# Shaping a minibinder against PhoU

The surface this binder covers is made mostly of helices. A nonpolar patch of phenylalanine, leucine and alanine lies at its centre, with acidic side chains along one edge and lysine, threonine and glutamine along another. It belongs to PhoU, the phosphate-specific transport system accessory protein from Piscirickettsiaceae. Nothing here is measured in a lab: both the structures and the outcomes are computed predictions.

Target sequence: MERTEFKSHISAQYNRNLEDLFNQVLEMGGLVEDQLSNTMEAIKCENKSLAKEVKQLDKIVNKEEMEIDHLCARVLARQQPTASDLRLIVSAIRIAVDLERIGDEAVNASKLAIKMAKVQDIPCDTLPGFKSLMEMINIDFEMLKKVLTSFAQLDLAGLSDAVDDEQHVTEIKNKALAEIQTSLNNTEELAEYIMQMIYSIRAAERISAHIVNIAESIVYLVKGRDVRNMNSEKLSDFLEKENQE

Starting binder, 74 residues: MSFGRKVRKLYKKYYKKLPSAEDRRLLLAAGFELSRAETPEEREKVYRKYRKQMSPEARKEFDKFFKAVEKAAR

The predicted pose of the binder on its target:
């Protein structure tokens, strides 16, 4: 149990601001989880309406990021937070930025559902990159669940797995792009699909990188360590050792 | 309204009744994990995990909250 973040508050309003901040990050996280889940379903079912819902959710996500930013600014301007309270404030700002960026990329990836409606006479299992993209987004979704659970529990459990998952997403991306390049036989119907598939693959990769950024912010929150200079192997090794404690 | 959104609305009713900041944090974390738990078995695991960390006073409100979550899942 992290003992330092909620124990040393001077006033009830100050405690509630930090509690509100913690809750707003979790609420924003839940909305972004919904965006990834809806993105997967929109592409899987070729559902344009669900892809548009991802964009509508993104407007709410953007508003939540702004509200977190404003709350953090008010606390910093009006109160003298302790060192551990500062770590929560700094981490919340960083996590909100990364969550907002994941939401933006989910919108970009979900546009594939709109382009698939134009090629719906072709079985989706045969479309270039489709299986790889679905695998990438599924890994992204599971990664996000792991890091947000870690944030909710204020521990490092699951973070090494999330860092390892990012490496796997990169491997799938590289394989998918190479397969698209070697199997390209453009028709006008497939051209819009292929262009969007490339953008969607790149969006899914950026999502995984933003999720690792969230993991790094959680390490800072929980341990006071800035690990952003570590490569993925070193970060995974560090997280595995910290979970043994 | 989805189950997750129902859960995210429910915890606010019980949150204000909890006396300590740590118990309130635990309720928020439990609400978050419950909002994405798909089966009764998953929800029971989350319930037990968080309940044992709470004060006796908070457990009373948490039990009411969990009962409301289970009702919403039906």
């Amino acid at each position: 149990m992290e003992r330092t973040e909620f124990k040393s508050h001077i006033s009830a309003q100050y405690n509630r601001n930090l509690e509100d901040l913690f809750n707003q990050v979790l609420e924003m996280g839940g909305l972004v989880e919904d965006q990834l889940s809806n993105t997967m379903e929109a592409i899987k079912c070729e559902n344009k309406s669900l892809a548009k819902e991802v964009k509508q959710l993104d407007k709410i996500v953007n508003k939540e990021e702004m509200e977190i930013d404003h709350l953090c600014a008010r606390v910093l301007a009006r109160q003298q937070p302790t060192a551990s309270d500062l770590r929560l404030i700094v981490s919340a700002i960083r996590i909100a930025v990364d969550l907002e960026r994941i939401g933006d990329e989910a919108v970009n990836a979900s546009k594939l559902a709109i382009k698939m409606a134009k090629v719906q006479d072709i079985p989706c299992d045969t479309l270039p990159g489709f299986k790889s993209l679905m695998e990438m987004i599924n890994i992204d979704f599971e990664m996000l669940k792991k890091v947000l659970t870690s944030f909710a529990q204020l521990d490092l459990a699951g973070l090494s797995d999330a860092v390892d998952d990012e490496q796997h997403v990169t491997e799938i991306k590289n394989k998918a792009l190479a397969e698209i390049q070697t199997s390209l036989n453009n028709t006008e119907e497939l051209a819009e699909y292929i262009m969007q598939m490339i953008y969607s693959i790149r969006a899914a990769e950026r999502i995984s990188a933003h999720i690792v950024n969230i993991a790094e912010s959680i390490v800072y929150l929980v341990k006071g360590r800035d690990v952003r200079n570590m490569n993925s192997e070193k970060l995974s090794d560090f997280l595995e050792k910290e979970n043994q404690e | 309204m989805s189950f997750g959104r129902k859960v995210r609305k429910l915890y606010k009713k019980y949150y204000k009744k909890l006396p300590s900041a740590e118990d309130r944090r635990l309720l928020l974390a439990a609400g978050f994990e419950l909002s994405r738990a798909e089966t009764p078995e998953e929800r029971e695991k989350v319930y037990r995990k968080y309940r044992k960390q709470m004060s006796p006073e908070a457990r009373k409100e948490f039990d009411k909250f969990f009962k409301a979550v289970e009702k919403a899942a039906r």

Each mutant is made from the template, meaning the best design so far, and every mutation is in the binder. At the start, binder helix 2 lays Leu28, Ala29 and Phe32 on the nonpolar patch, flanked by Arg24, Arg25 and Arg36, while helix 1 adds mostly polar contacts.

## 1. Y11S and R25F

What happens when Y11S shrinks a helix 1 side chain and R25F puts a ring on helix 2? The pair is predicted to improve binding. Binder Tyr11 hydrogen bonds to target Asn23 and Glu27, whereas serine makes no lasting contact. Arg25 lies against target Phe6, Phe22 and Leu154 and bonds to the Ala152 backbone; phenylalanine rests on Glu19 and Phe22 instead. Binder Arg8 also gains a salt bridge to target Glu27.

A ring may suit the edge of the nonpolar patch, but neither mutation is tested alone. Both enter the template.

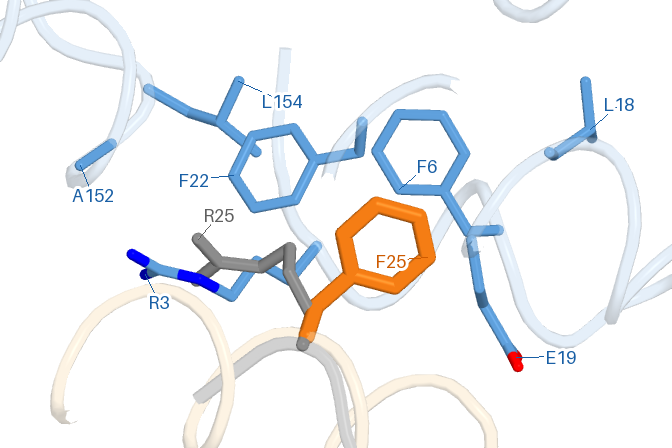
R25F near target Glu19, Phe22 and Ala152, with the old side chain gray, the new one orange and target residues blue. Each close-up shows one of several predicted models, with close polar atoms joined by dashes; the discussion ignores those that don't recur across predictions.

## 2. K12E and L28F

How does the binder take a charge reversal on helix 1, K12E, with a larger side chain on helix 2, L28F? Predicted affinity is much lower, and the mutant cannot be placed reliably. In the template, Leu28 fits against target Phe22 and Asn23, while Lys12 only grazes Asn23. The ring may be too bulky, or the glutamate may be repelled by the acidic edge.

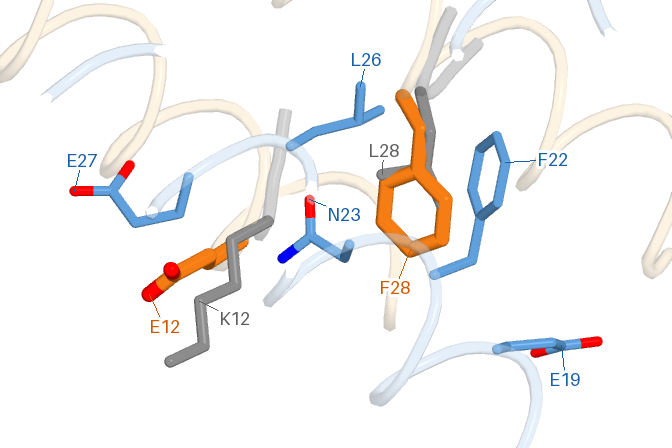
L28F and K12E near target Phe22, Asn23 and Glu27.

## 3. E33R and R36G

Can an arginine move one turn along helix 2, through E33R and R36G? The move is predicted to impair binding severely, leaving no dependable pose. Binder Arg36 forms a salt bridge with target Glu33, lies along Lys145, and hydrogen bonds to that residue's backbone and to Thr149. Glycine has no side chain for this and tends to weaken helices. The binder's own Glu33 merely brushes target Thr149 and Gln153, so an arginine there may be poorly placed to compensate.

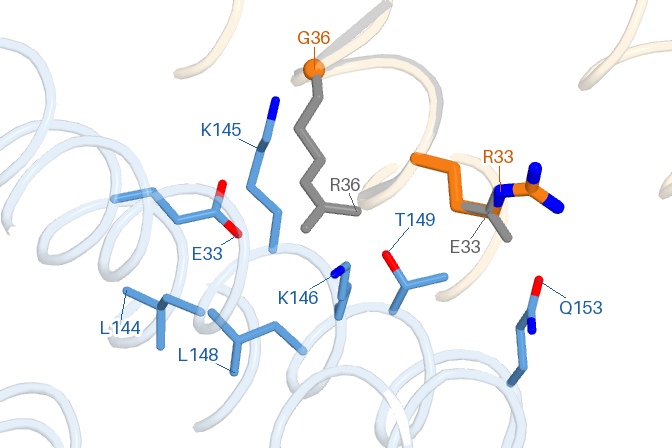
R36G and E33R, laid onto the template's pose, near target Glu33, Lys145 and Thr149.

## 4. F32W and E33Q

What about enlarging a ring on helix 2 with F32W and neutralizing its neighbour with E33Q? Predicted affinity falls sharply. Binder Phe32 sits on target Leu26 and Leu148, and tryptophan may not fit that space. The mutant's position is too uncertain to confirm this, and the change at the lightly contacting binder Glu33 could contribute.

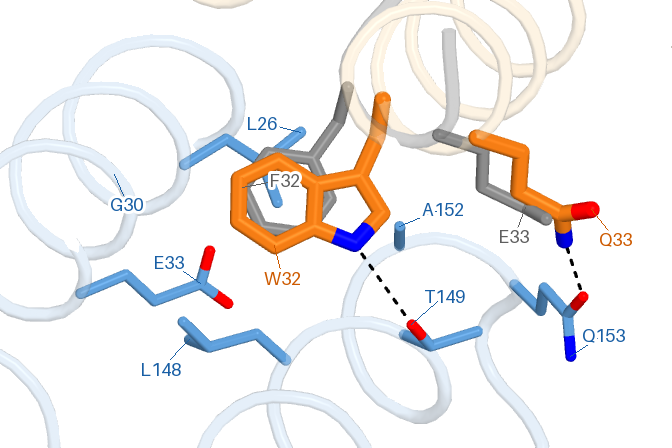
F32W and E33Q near target Leu26, Leu148 and Gln153.

## 5. E22Y, F25V and Y50Q

What follows from E22Y and F25V on helix 2, plus Y50Q on helix 3? Together they are predicted to impair binding greatly, and no trustworthy pose emerges. Binder Glu22 and Tyr50 hardly reach target Arg3 and Gln153, respectively, while Phe25 rests on Glu19 and Phe22. Valine is short and favors helices less, making it a plausible but unproven cause.

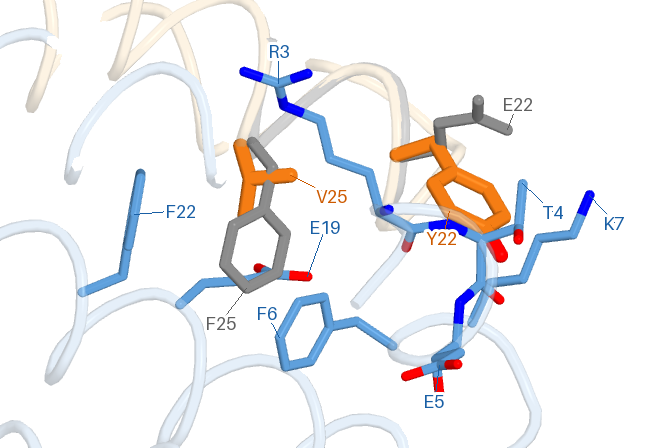
F25V and E22Y, laid onto the template's pose, near target Arg3, Glu19 and Phe22.

## 6. F25Q and Q53Y

How does a polar side chain fare on helix 2, when F25Q comes with Q53Y on helix 3? Predicted affinity is essentially unchanged, and the template stays. Binder Gln25 gives up target Glu19 but keeps Phe22, reaches Leu154 and hydrogen bonds to the Ala152 backbone. Tyr53 loses a faint contact with target Arg3, and binder Glu33 and Tyr50 replace Lys49 in bonding to target Gln153. In this company, position 25 apparently manages without a ring.

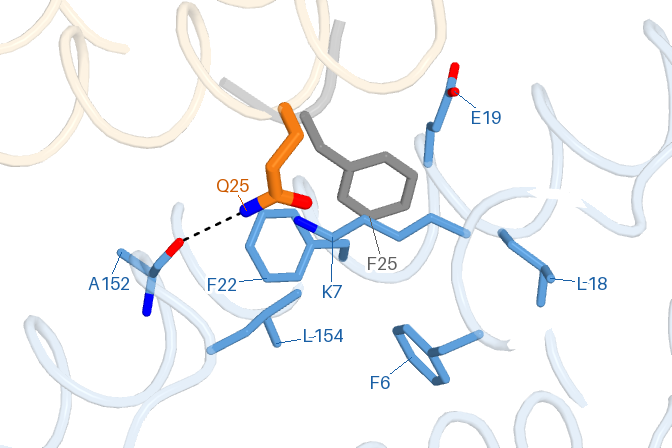
F25Q near target Phe22, Ala152 and Leu154.

## 7. E38K, M54L and F65L

What do the loop mutations E38K and M54L do alongside F65L on helix 4? Predicted affinity is higher, and all three join the template. None of these positions holds a contact with the target before or after, so the contacts do not explain the gain. An effect on the binder's own fold or charge is possible.

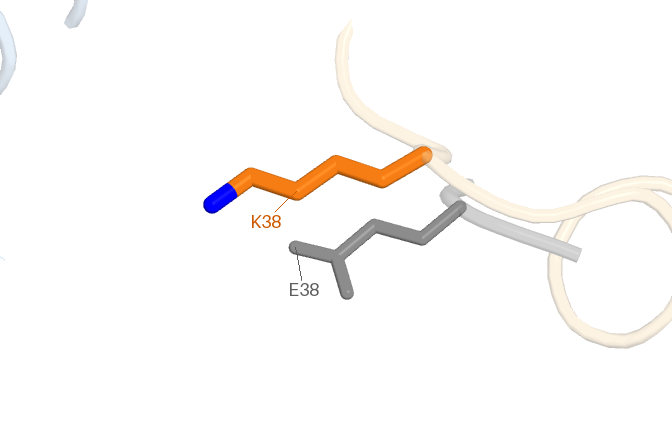
E38K, with no target residue close enough to draw.

## 8. R5K, F25R and R36F

What if F25R and R36F swap arginine and phenylalanine along helix 2, with R5K on helix 1? This is predicted to impair binding heavily. Binder Phe36 touches target Glu33 and Lys145 but cannot supply arginine's salt bridge or hydrogen bonds. Arg25 only skims target Phe22, where the ring had rested.

In the template, Arg5 now leans on target Leu31, whereas lysine just brushes Asp34 and Leu57. Binder Tyr15 also loses a hydrogen bond to target Asp20. Several losses probably add up.

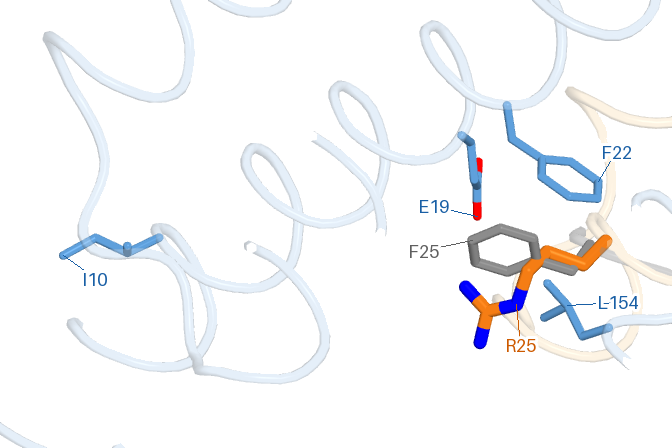
F25R near target Glu19, Phe22 and Leu154.

## 9. R5K, K12R and F32Y

Do three conservative changes matter: R5K and K12R on helix 1, and F32Y on helix 2? Predicted affinity is far lower. Binder Tyr32 keeps target Leu26 and Leu148, adds Ala152 and hydrogen bonds to target Glu33. Arg12 gains a salt bridge to target Glu27 as Arg8 loses its own, Lys5 leaves target Leu31, and the bond to target Gln153 passes from binder Lys49 to Glu33. New polar contacts need not be net gains when they replace existing ones.

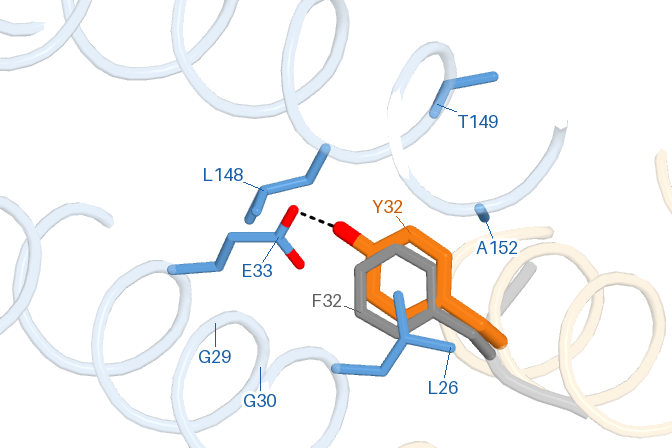
F32Y near target Leu26, Glu33 and Leu148.

## 10. E22M, L26E and F32L

How does helix 2 respond to E22M, L26E and F32L? The mutant has much lower predicted affinity and no reliable placement. Of the three binder residues, only Phe32 steadily touches the target, at Leu26 and Leu148. Leucine may be too small to cover both, though a new charge at binder position 26 could also disturb the fold.

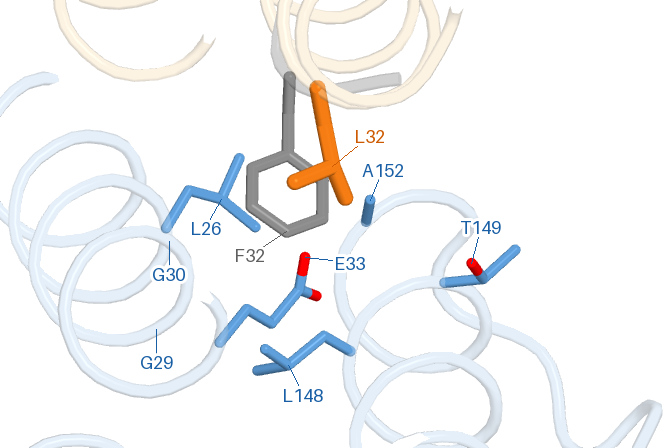
F32L near target Leu26, Leu148 and Ala152.

## 11. R5K and F32Y

What do R5K and F32Y do without K12R? They are again predicted to impair binding strongly, so the loss does not require K12R. Binder Lys5 gives up target Leu31, while Tyr32 keeps both leucines and adds Ala152 and a hydrogen bond to target Glu33. Burying a hydroxyl may cost more than that bond repays, or lysine may lack arginine's reach. This pair cannot separate the two ideas.

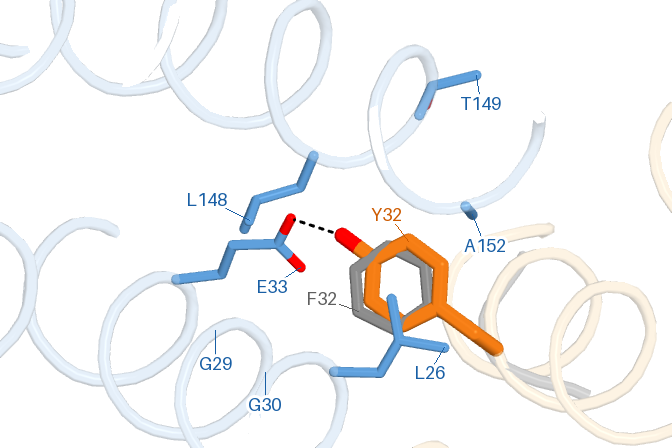
F32Y beside target Leu26, Glu33, Leu148 and Ala152.

## 12. F25S, F32L and R36K

What comes of three smaller side chains on helix 2, F25S, F32L and R36K? Predicted affinity drops steeply, and the pose is uncertain. The binder loses one ring from target Glu19 and Phe22 and another from Leu26 and Leu148. Lys36 keeps the positive charge but probably cannot link target Glu33, Lys145 and Thr149 as arginine's broad tip does.

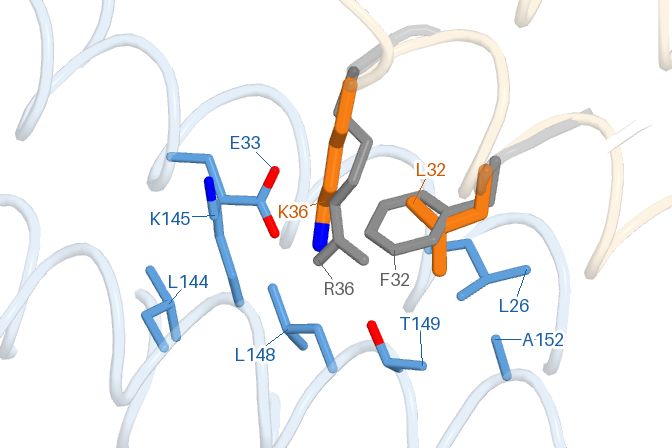
R36K and F32L, laid onto the template's pose, near target Leu26, Glu33 and Lys145.

## 13. R5H, R8L and R24M

What is the effect of replacing arginines, with R5H and R8L on helix 1 and R24M on helix 2? The set is predicted to impair binding severely, with no convincing pose. In the template, Arg5 touches target Leu31, Arg8 pairs with Glu27 and lies over Gly30, and Arg24 pairs with Glu19. Losing two salt bridges likely outweighs any relief of the repulsion between binder Arg24 and target Arg16.

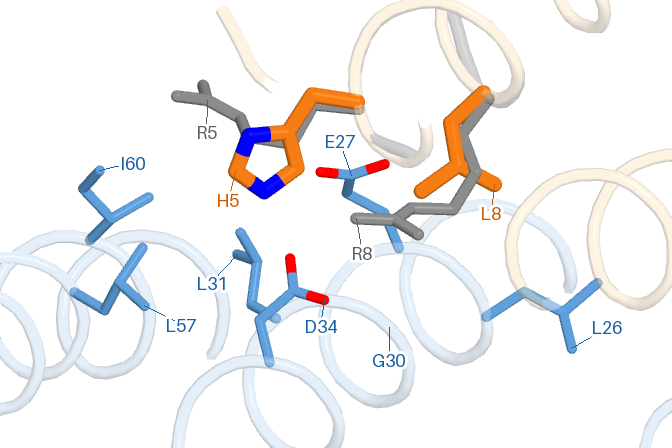
R8L and R5H, laid onto the template's pose, near target Glu27, Gly30 and Leu31.

## 14. S11Y, Y14H and E61L

What happens when S11Y restores a helix 1 tyrosine, with Y14H nearby and E61L on helix 4? These mutations are predicted to improve binding, and the mutant becomes the template. None of the three positions has a lasting target contact before or after, so Tyr11 does not recover its original bonds. Elsewhere, binder Lys16 gains a salt bridge to target Asp20, and binder Glu33 replaces Lys49 at target Gln153. The benefit may be indirect and cannot be assigned to one mutation.

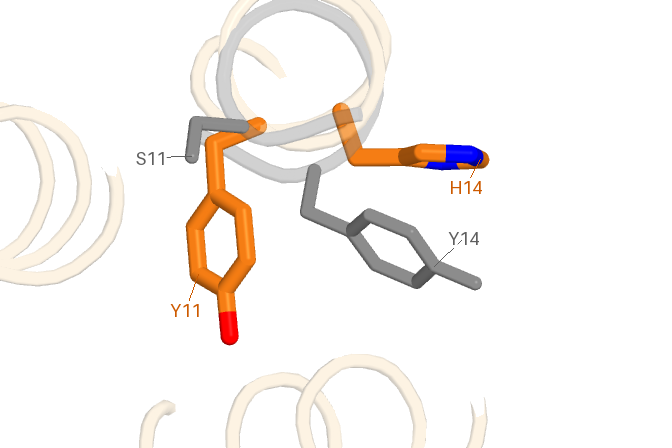
S11Y and Y14H, with no target residue close enough to draw.

## 15. Y15F, A29R and R36E

How do Y15F on helix 1 and two charge changes on helix 2, A29R and R36E, play out? Predicted affinity is far lower, and the binder has no well-defined placement. Phe15 lacks the hydroxyl with which Tyr15 bonds to target Asp20. Arginine may crowd the spot where binder Ala29 meets target Ala152, and Glu36 would face the like charge of target Glu33. Any of these could be costly.

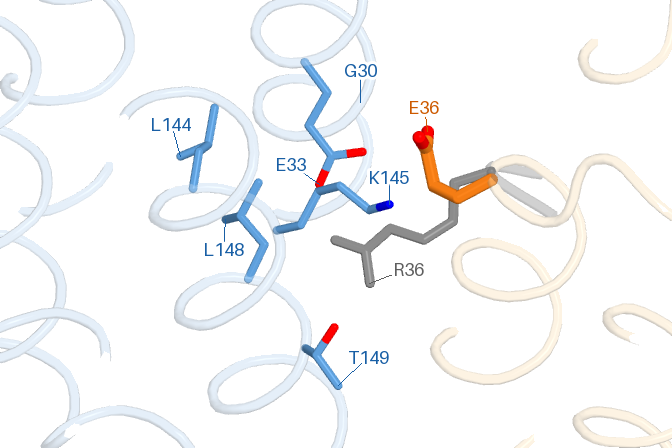
R36E, laid onto the template's pose, near target Glu33, Lys145 and Thr149.

## 16. F25R, R36H and S55T

What about F25R and R36H on helix 2, with S55T in a loop? They are predicted to impair binding greatly. Binder His36 touches target Lys145 and hydrogen bonds to Glu33, but the salt bridge and the bonds to Lys145 and Thr149 are gone. Arg25 keeps target Phe22, trading Tyr14 and Glu19 for Leu154 and the Ala152 backbone. Position 55 stays out of contact.

Binder Tyr15 slips off target Glu19, and new contacts from binder Ser2, Arg8 and Lys12 evidently do not compensate. Histidine, shorter and mostly neutral, seems a poor substitute, though it is not tested alone.

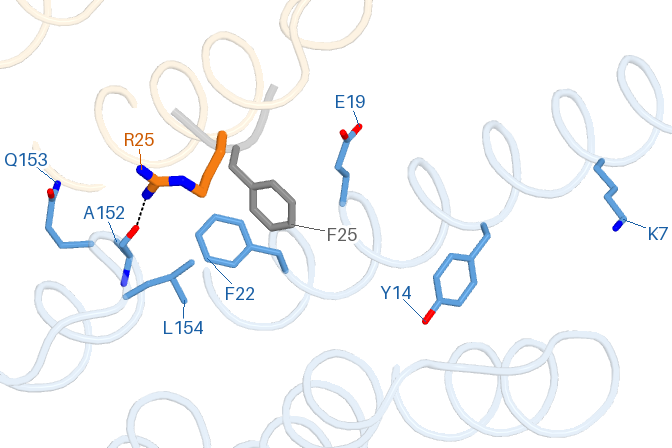
F25R near target Tyr14, Glu19, Phe22 and Leu154.

## 17. V7R and A37V

Does it matter if V7R adds a charge to helix 1 while A37V enlarges a loop residue? Predicted affinity is much lower. Neither position steadily touches the target in either form, yet binder Arg5 leaves target Leu31, Arg8 leaves Gly30, and Lys16 loses its bridge to Asp20. Arg36 gains some contact with target Glu33. The losses all fall on helix 1, suggesting that it shifts.

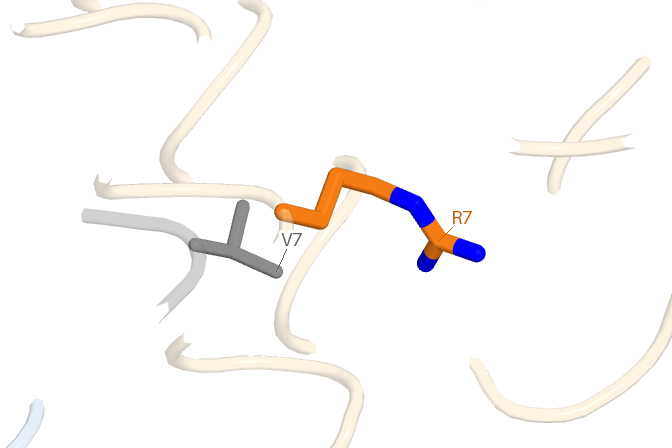
V7R, with no target residue close enough to draw.

## What this target wants

The best design is mutant 14, with predicted affinity far higher than at the start. It carries Y14H, R25F, E38K, M54L, E61L and F65L.

Final sequence: MSFGRKVRKLYKKHYKKLPSAEDRFLLLAAGFELSRAKTPEEREKVYRKYRKQLSPEARKLFDKLFKAVEKAAR

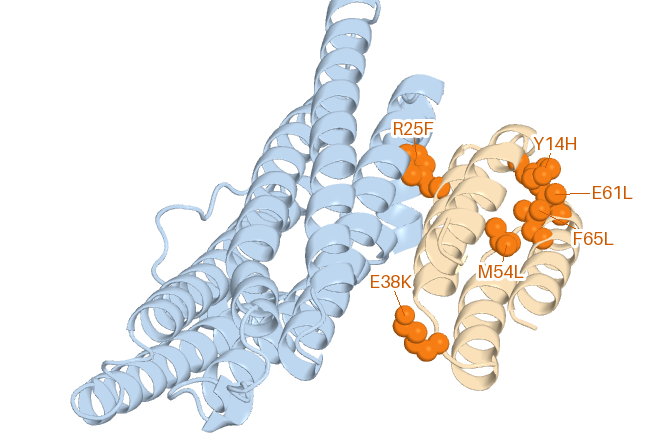
The final complex, with the target pale blue, the binder pale orange and side chains that differ from the start as orange spheres.

The predictions favor a closely fitted nonpolar face on helix 2: Leu28 against target Phe22 and Asn23, a small Ala29 against Ala152, and Phe32 across Leu26 and Leu148. Position 25 is more flexible, with phenylalanine and glutamine both serving against target Phe22.

Around that face, they favor positive charges and hydrogen bond donors. Binder Arg36 links target Glu33, Lys145 and Thr149; Arg8 and Arg24 pair with target Glu27 and Glu19; and Tyr15 and Lys16 meet target Asp20. At the margins, binder Arg5 leans on target Leu31, and binder Glu33 bonds to target Gln153.

They argue against replacing Arg36, altering Phe32, enlarging positions 28 and 29, or stripping arginines from the rim, although each warning rests on combined mutations. Residues outside the interface also deserve care, since changing them moves predicted affinity in both directions.